# Reshaping an antibody against a Streptomyces hydrolase

Let me begin with a lysine. It stood on a helix of our target, an MBL fold metallo-hydrolase from Streptomyces, a positive charge among largely hydrophobic neighbours, and both chains of the starting antibody Fv reached toward it.

The target sequence was: MAVRLTLVSGERTGMVSLWESGAASLLFIDTGTEHTWQDDLVLTSEHDLPRILVPLVKLVEAAADGR

The starting antibody was: VH: EVQLVESGGGLVQPGGSLRLSCAASGFTLSSFNMNWVRQAPGKGLEWVGEIFSIILSYTTHYAESVKGRFTISRDDSKNSLYLQMNSLKTEDTAVYYCARDHGGGPGASEDLYRTAPWGQGTTVTVSS VL: DIVMTQTPLSLSVTPGQPASISCKSSQSLLSGIGTNFLNWVLQKPGQSPQRLIYEASNRASGVPDRFSGSGSGTDFTLKISRVEAEDVGVYYCMQDYYPGTFGQGTKLEIK

Every structure and every verdict on binding here came from computation, and none from measurement. I'll mark antibody residues HC or LC, for heavy or light chain, numbered sequentially along each rather than by an antibody scheme. Each mutant was made from the best design so far, which I'll call the template.

## HC G to N at position 104, G to Y at 105 and Y to W at 113

In CDR-H3, both glycines grazed target R51, and HC Y113 lay against it. This variant was predicted to bind the target far worse, and the template stayed. No reliable pose emerged, so I can only suggest that three larger side chains crowded the loop.

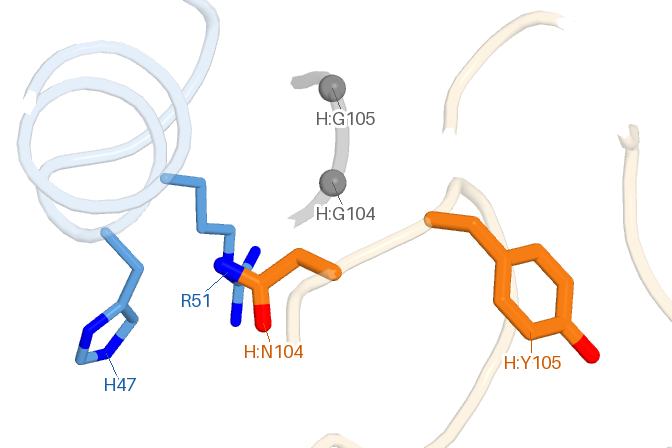
HC G to N at 104 and G to Y at 105 are overlaid on the template's pose, with old side chains gray, new ones orange, and target H47 and R51 blue. Throughout, dashed lines are the polar contacts of just the one model drawn; the description keeps to bonds found in a majority of the models.

## HC N to W at position 33 and Y to E at 113; LC Y to E at 98

HC N33, in CDR-H1, brushed target P55, while HC Y113 rested on target R51 and LC Y98, in CDR-L3, on target A62. The predicted outcome was a loss of affinity, so nothing was kept. The pose was uncertain; perhaps glutamates could not replace the packing surface of two aromatic rings.

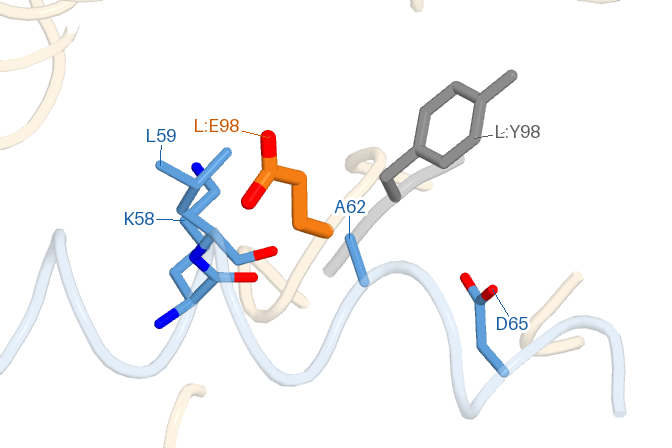
LC Y to E at 98 is overlaid on the template's pose near target K58, L59, A62 and D65.

## HC N to V at position 33 and E to V at 110

HC N33 skimmed target P55, and HC E110, in CDR-H3, formed a salt bridge with target R51. In this variant, the antibody's modelled hold was far weaker, and the template stood. No dependable pose showed why, although valine could not have preserved that charge pair.

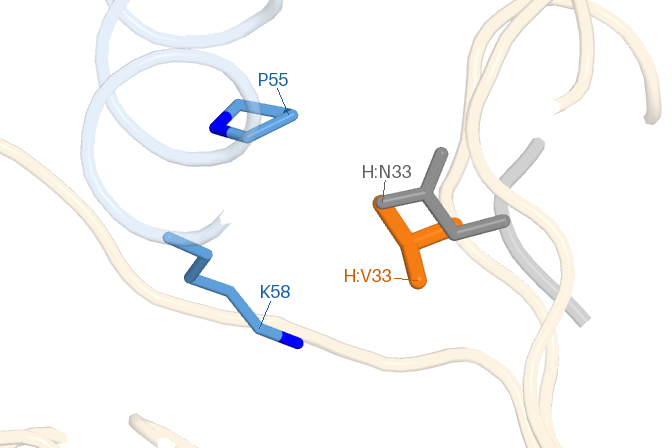
HC N to V at 33 appears with target P55 and K58.

## HC N to W at position 33 and P to K at 106

HC N33 just reached target P55, whereas HC P106, in CDR-H3, nestled against target L41, D48 and I52. As I read the prediction, this pair was a large loss for binding, and it was dropped. The complex could not be placed confidently. Lysine may have suited that partly hydrophobic patch poorly, while giving up proline's rigidity.

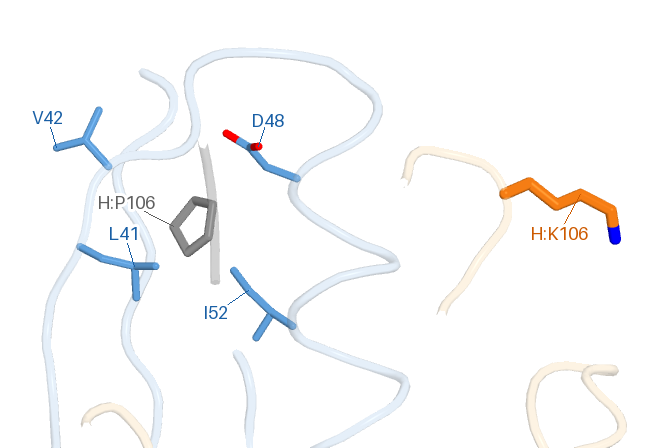
HC P to K at 106 is overlaid on the template's pose beside target L41, V42, D48 and I52.

## HC E to D at position 110; LC I to D at 33

HC E110 paired with target R51, and LC I33, in CDR-L1, covered target L53, V54 and V57. Per the model, binding moved sharply downward, leaving the template unchanged. Lacking a trustworthy pose, I suspected the cost of burying aspartate among hydrocarbon side chains, though the shortened HC acid could also have mattered.

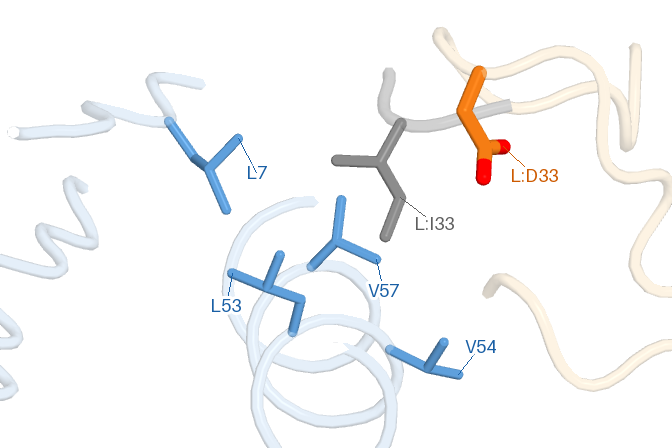
LC I to D at 33 is overlaid on the template's pose near target L7, L53, V54 and V57.

## HC F to A at position 52; LC G to K at 32 and Y to N at 97

HC F52, in CDR-H2, lay across target P55, K58 and L59. The LC G32 backbone and LC Y97 both hydrogen-bonded to target E61. With these mutations in place, predicted binding was much weaker than for the template, which remained. The new geometry was unresolved, but removing two rings plausibly stripped packing from the helix.

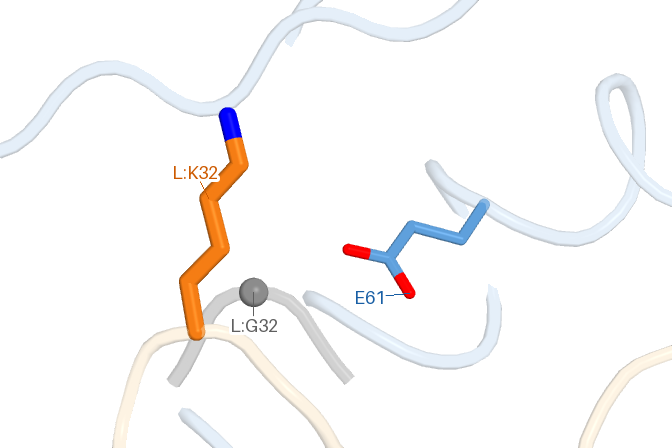
LC G to K at 32 is overlaid on the template's pose beside target E61.

## HC I to V at position 55 and P to R at 106

HC I55, in CDR-H2, touched target I52, as did HC P106, which also met target L41 and D48. This variant was expected to bind far worse and was set aside. It gave no convincing pose. Both long cations tried in place of the proline accompanied large losses, hinting at a preference for something compact.

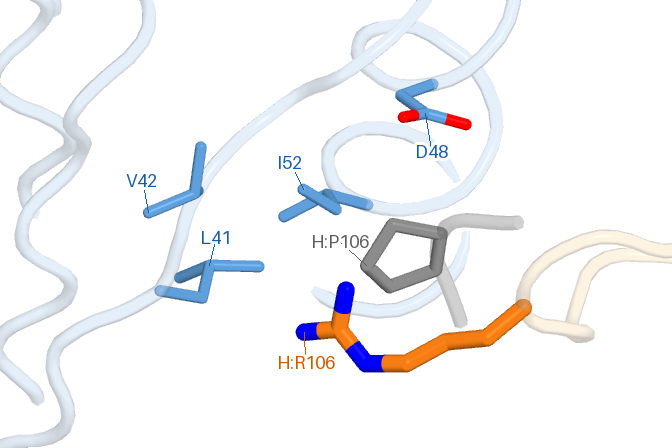
HC P to R at 106 is overlaid on the template's pose with target L41, V42, D48 and I52.

## HC I to K at position 54, T to F at 59 and G to D at 104

In CDR-H2, HC I54 had no consistent partner and HC T59 leaned on target L59; HC G104 grazed target R51. The predicted outcome was a gain of affinity, and all three mutations entered the template.

HC F59 spread across target F28, H35, W37 and L59, while LC Y97 added packing on target K58 and A62. HC K54 remained unpartnered and HC D104 peripheral. The broader aromatic contact may have helped, but no mutation was tested alone.

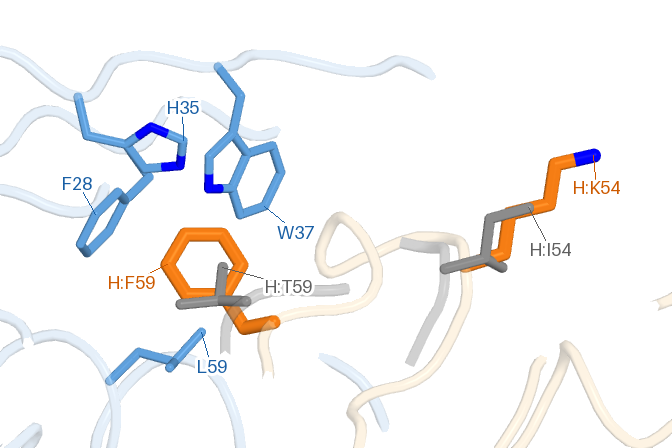
HC T to F at 59 and I to K at 54 appear with target F28, H35, W37 and L59.

## HC L to V at position 56; LC F to Y at 37

HC L56, in CDR-H2, touched target W37 and P55; LC F37, in CDR-L1, covered target V54, V57 and K58. In this variant, the computed hold on the target was far weaker, so neither was kept.

HC V56 retained both partners. LC Y37 hydrogen-bonded to the backbone of target V54 but left V57, and HC F52, LC S31 and LC I33 each lost packing on the helix. Accommodating the hydroxyl may have shifted the fit.

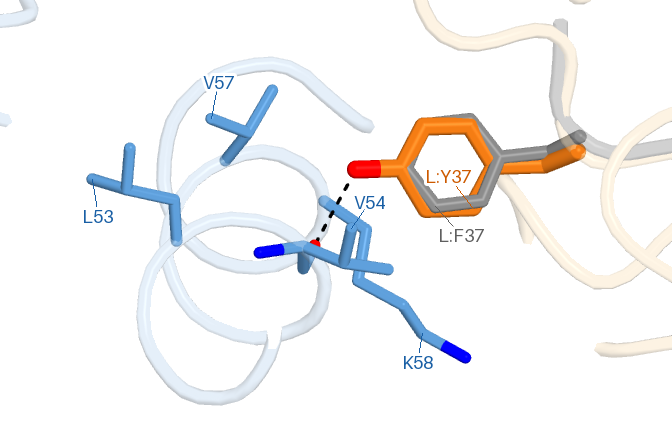
LC F to Y at 37 is shown with target L53, V54, V57 and K58.

## HC Y to N at position 113; LC Y to F at 97

HC Y113 rested on target R51; LC Y97 lay along target K58, E61 and A62, hydrogen-bonding to the glutamate. To my eye, the prediction made this a loss for binding, and the template held.

HC N113 traded packing for a hydrogen bond to target R51, while LC F97 kept its packing without the bond. Either the missing ring or the missing hydroxyl could have been responsible.

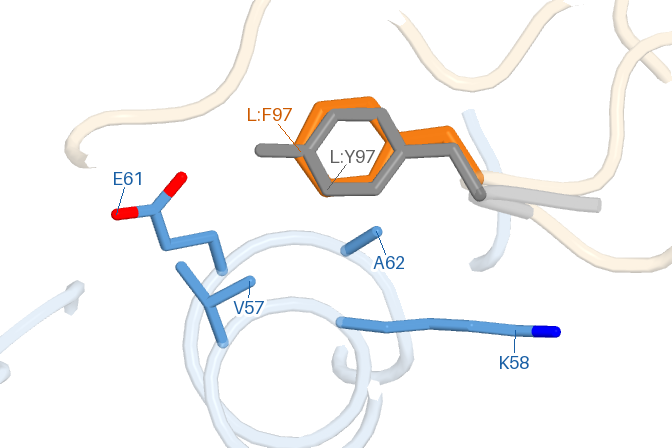
LC Y to F at 97 appears beside target V57, K58, E61 and A62.

## LC F to I at position 37 and Y to I at 97

Between them, these rings covered target V54, V57, K58, E61 and A62. Modelled binding fell steeply relative to the template, and the mutant was discarded.

LC I37 reached only target K58, and LC I97 only target E61, with no hydrogen bond. Contacts gained elsewhere, including a salt bridge from HC D101 to target K58, apparently could not offset the thinner coverage.

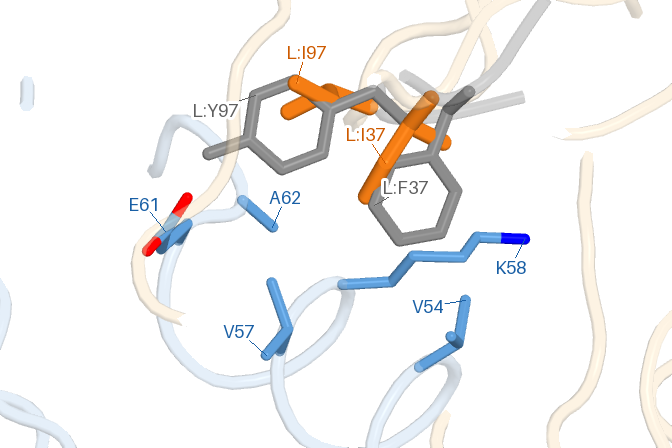
LC Y to I at 97 and F to I at 37 appear with target V54, V57, K58, E61 and A62.

## HC L to F at position 56 and D to G at 104

HC L56 sat against target W37 and P55, and HC D104 hardly met target R51. With both mutations in place, predicted binding was stronger, and this became the template.

HC F56 contacted target L26, W37, I52, P55, L56 and L59, and the restored glycine made a backbone-to-backbone hydrogen bond with target R51. Filling a hydrophobic hollow and freeing the loop could both have contributed.

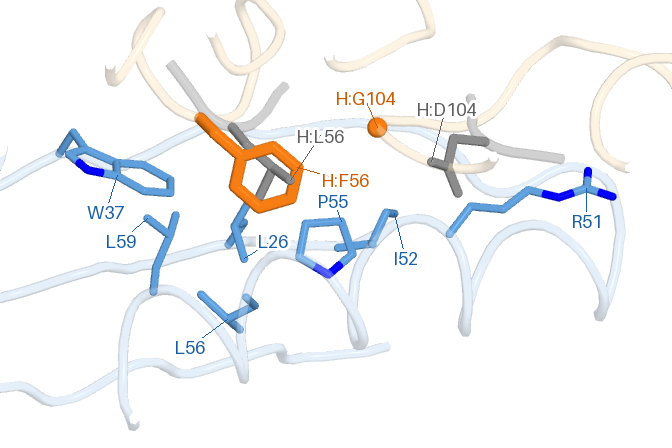
HC L to F at 56 and D to G at 104 appear with target L26, W37, R51, I52, P55, L56 and L59.

## HC E to Y at position 50 and F to V at 52; LC Y to W at 97

All three touched our lysine, target K58: HC E50 by a salt bridge, the rings by packing. This variant was predicted to bind far worse and went no further.

HC Y50 and V52 scarcely reached the target, and LC W97 lacked the hydrogen bond to target E61. Although LC D96 gained a salt bridge to the lysine, dismantling its HC surroundings probably cost more.

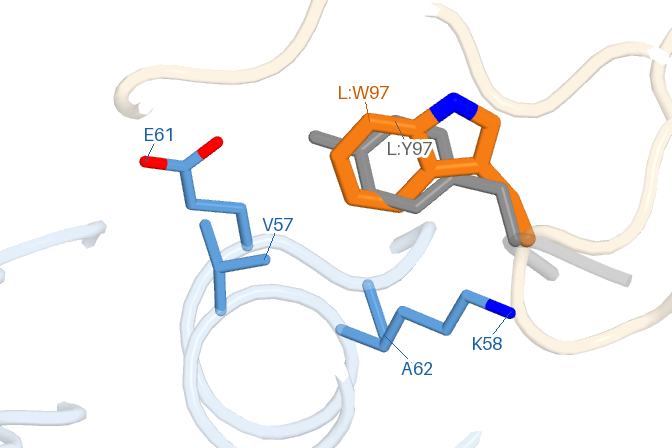
LC Y to W at 97 is shown near target V57, K58, E61 and A62.

## HC S to D at position 109; LC F to L at 37 and Y to I at 98

HC S109 brushed target R51, LC F37 covered target V54, V57 and K58, and LC Y98 met target A62. The predicted outcome was essentially no change in affinity, so the template stayed.

HC D109 found no lasting partner and LC L37 made only glancing contact. LC I98, however, packed against target K58 and A62 and made a backbone hydrogen bond with target A63. Gains and losses may have cancelled.

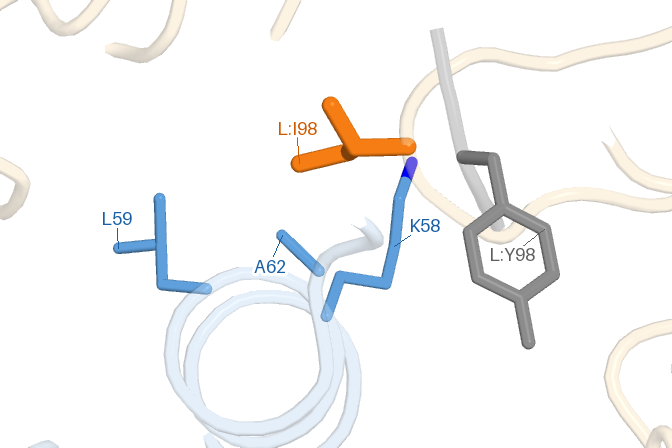
LC Y to I at 98 appears with target K58, L59 and A62.

## HC N to M at position 33; LC I to Y at 33

HC N33 skimmed target P55, and LC I33 sat on target L53, V54 and V57. In this variant, the antibody's predicted grip was much weaker, and neither mutation survived.

HC M33 gained packing on target P55 and K58, but LC Y33 and LC T35 lost target V54, and LC S31 lost target V57. The bulky tyrosine may have displaced CDR-L1.

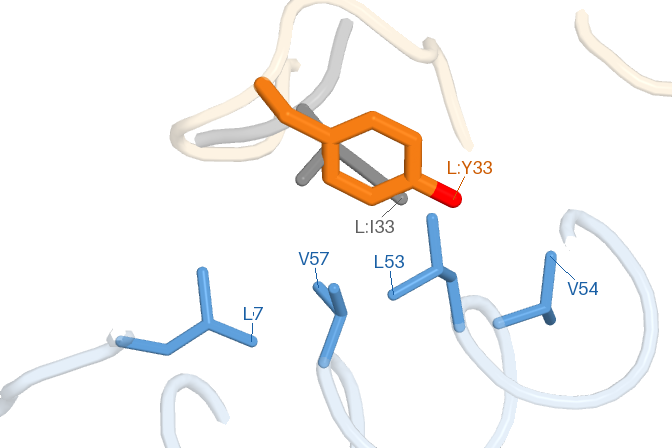
LC I to Y at 33 is drawn with target L7, L53, V54 and V57.

## HC F to T at position 59; LC Y to I at 98

HC F59 lay against target H35 and L59, and LC Y98 against target A62. The way I saw it, this was a computed gain for binding, and both mutations joined the template.

HC T59 made little contact, but LC I98 reached target K58, L59 and A62. Salt bridges appeared from HC K54 to target D39 and from HC D101 to target K58. Isoleucine may have taken over the packing around target L59, making the HC ring dispensable.

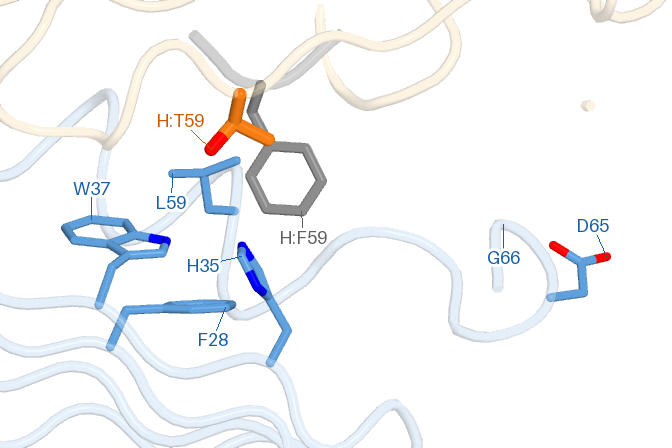
HC F to T at 59 appears with target F28, H35, W37, L59, D65 and G66.

## HC T to Q at position 59 and D to E at 101; LC T to Y at 35

HC T59 grazed target W37 and L59, HC D101 paired with target K58, and LC T35 brushed target V54. Per the model, binding moved downward, so the template was retained.

HC Q59 hydrogen-bonded to target R67, HC E101 kept the bridge, and LC Y35 settled on target V54. Yet HC K54, I55 and G104 lost their links to target D39, L26 and R51, respectively. Larger side chains perhaps disturbed the wider fit.

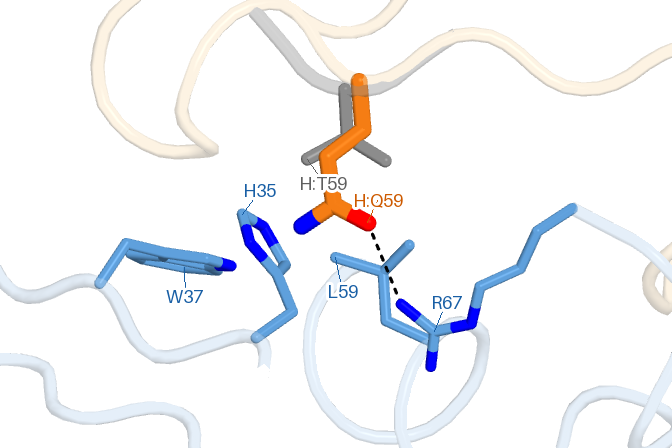
HC T to Q at 59 is shown with target H35, W37, L59 and R67.

## HC G to P at position 105; LC Y to F at 97

HC G105 lightly touched target R51 and I52, and LC Y97 hydrogen-bonded to target E61. With these in place, expected binding was about the same as for the template, which stayed.

HC P105 had no stable contact, and LC F97 packed against target E61. Some polar links vanished, while HC T59 and H61 gained packing on target G66, possibly compensating. The tyrosine's hydroxyl seemed dispensable here.

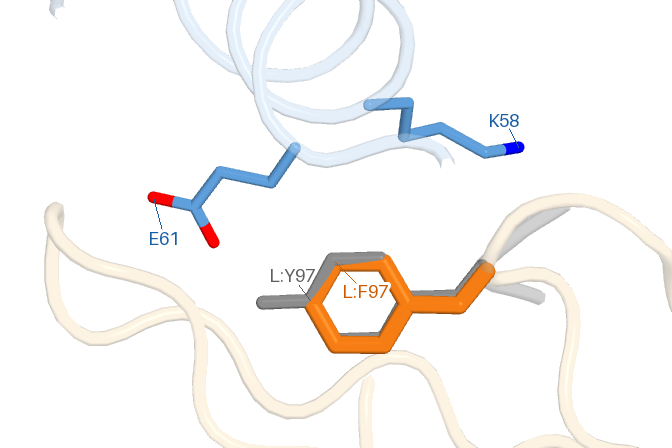
LC Y to F at 97 appears beside target K58 and E61.

## HC I to K at position 54 and L to F at 56, with LC Y to I at 98

These were the mutations remaining in the best design, which was predicted to bind far better than the start, with a confidently modelled interface.

Its sequence was: VH: EVQLVESGGGLVQPGGSLRLSCAASGFTLSSFNMNWVRQAPGKGLEWVGEIFSKIFSYTTHYAESVKGRFTISRDDSKNSLYLQMNSLKTEDTAVYYCARDHGGGPGASEDLYRTAPWGQGTTVTVSS VL: DIVMTQTPLSLSVTPGQPASISCKSSQSLLSGIGTNFLNWVLQKPGQSPQRLIYEASNRASGVPDRFSGSGSGTDFTLKISRVEAEDVGVYYCMQDYIPGTFGQGTKLEIK

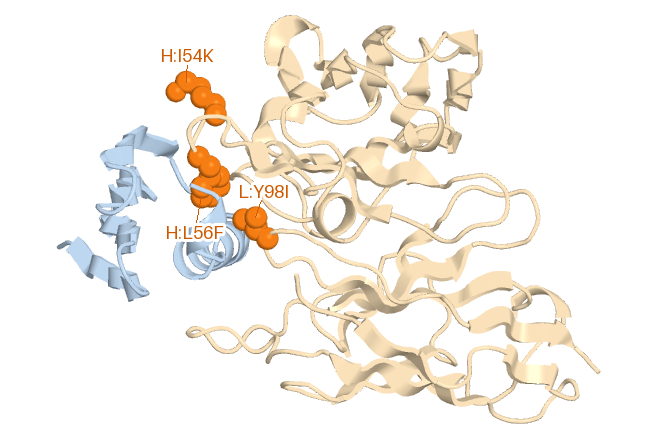
The whole final complex shows the target in pale blue, the antibody in pale orange, and side chains differing from the start as orange spheres.

So what did this target want? The predictions favored hydrophobic coverage of its helix and the adjoining strands: phenylalanine at HC 56 between target W37 and I52, another at HC 52, and isoleucines at LC 33 and 98. Phenylalanine at LC 37 and an aromatic ring at LC 97 extended that coverage, although leucine at the former was tolerated in one combination.

Around this core, they favored complementary charges, with HC D101 facing target K58 and HC K54 facing target D39. Near target D48 and R51, they favored backbone hydrogen bonds from small CDR-H3 residues, supported by HC P106 and Y113.

Because mutations came in groups, the warnings remain inferences. The predictions disfavored long cations at HC 106, charge or extra bulk at LC 33, larger or more hydrophobic replacements for HC N33, changes to HC E110, and loss of the rings at HC 52 and 113. Above all, they favored new contacts that left the surrounding fit largely intact.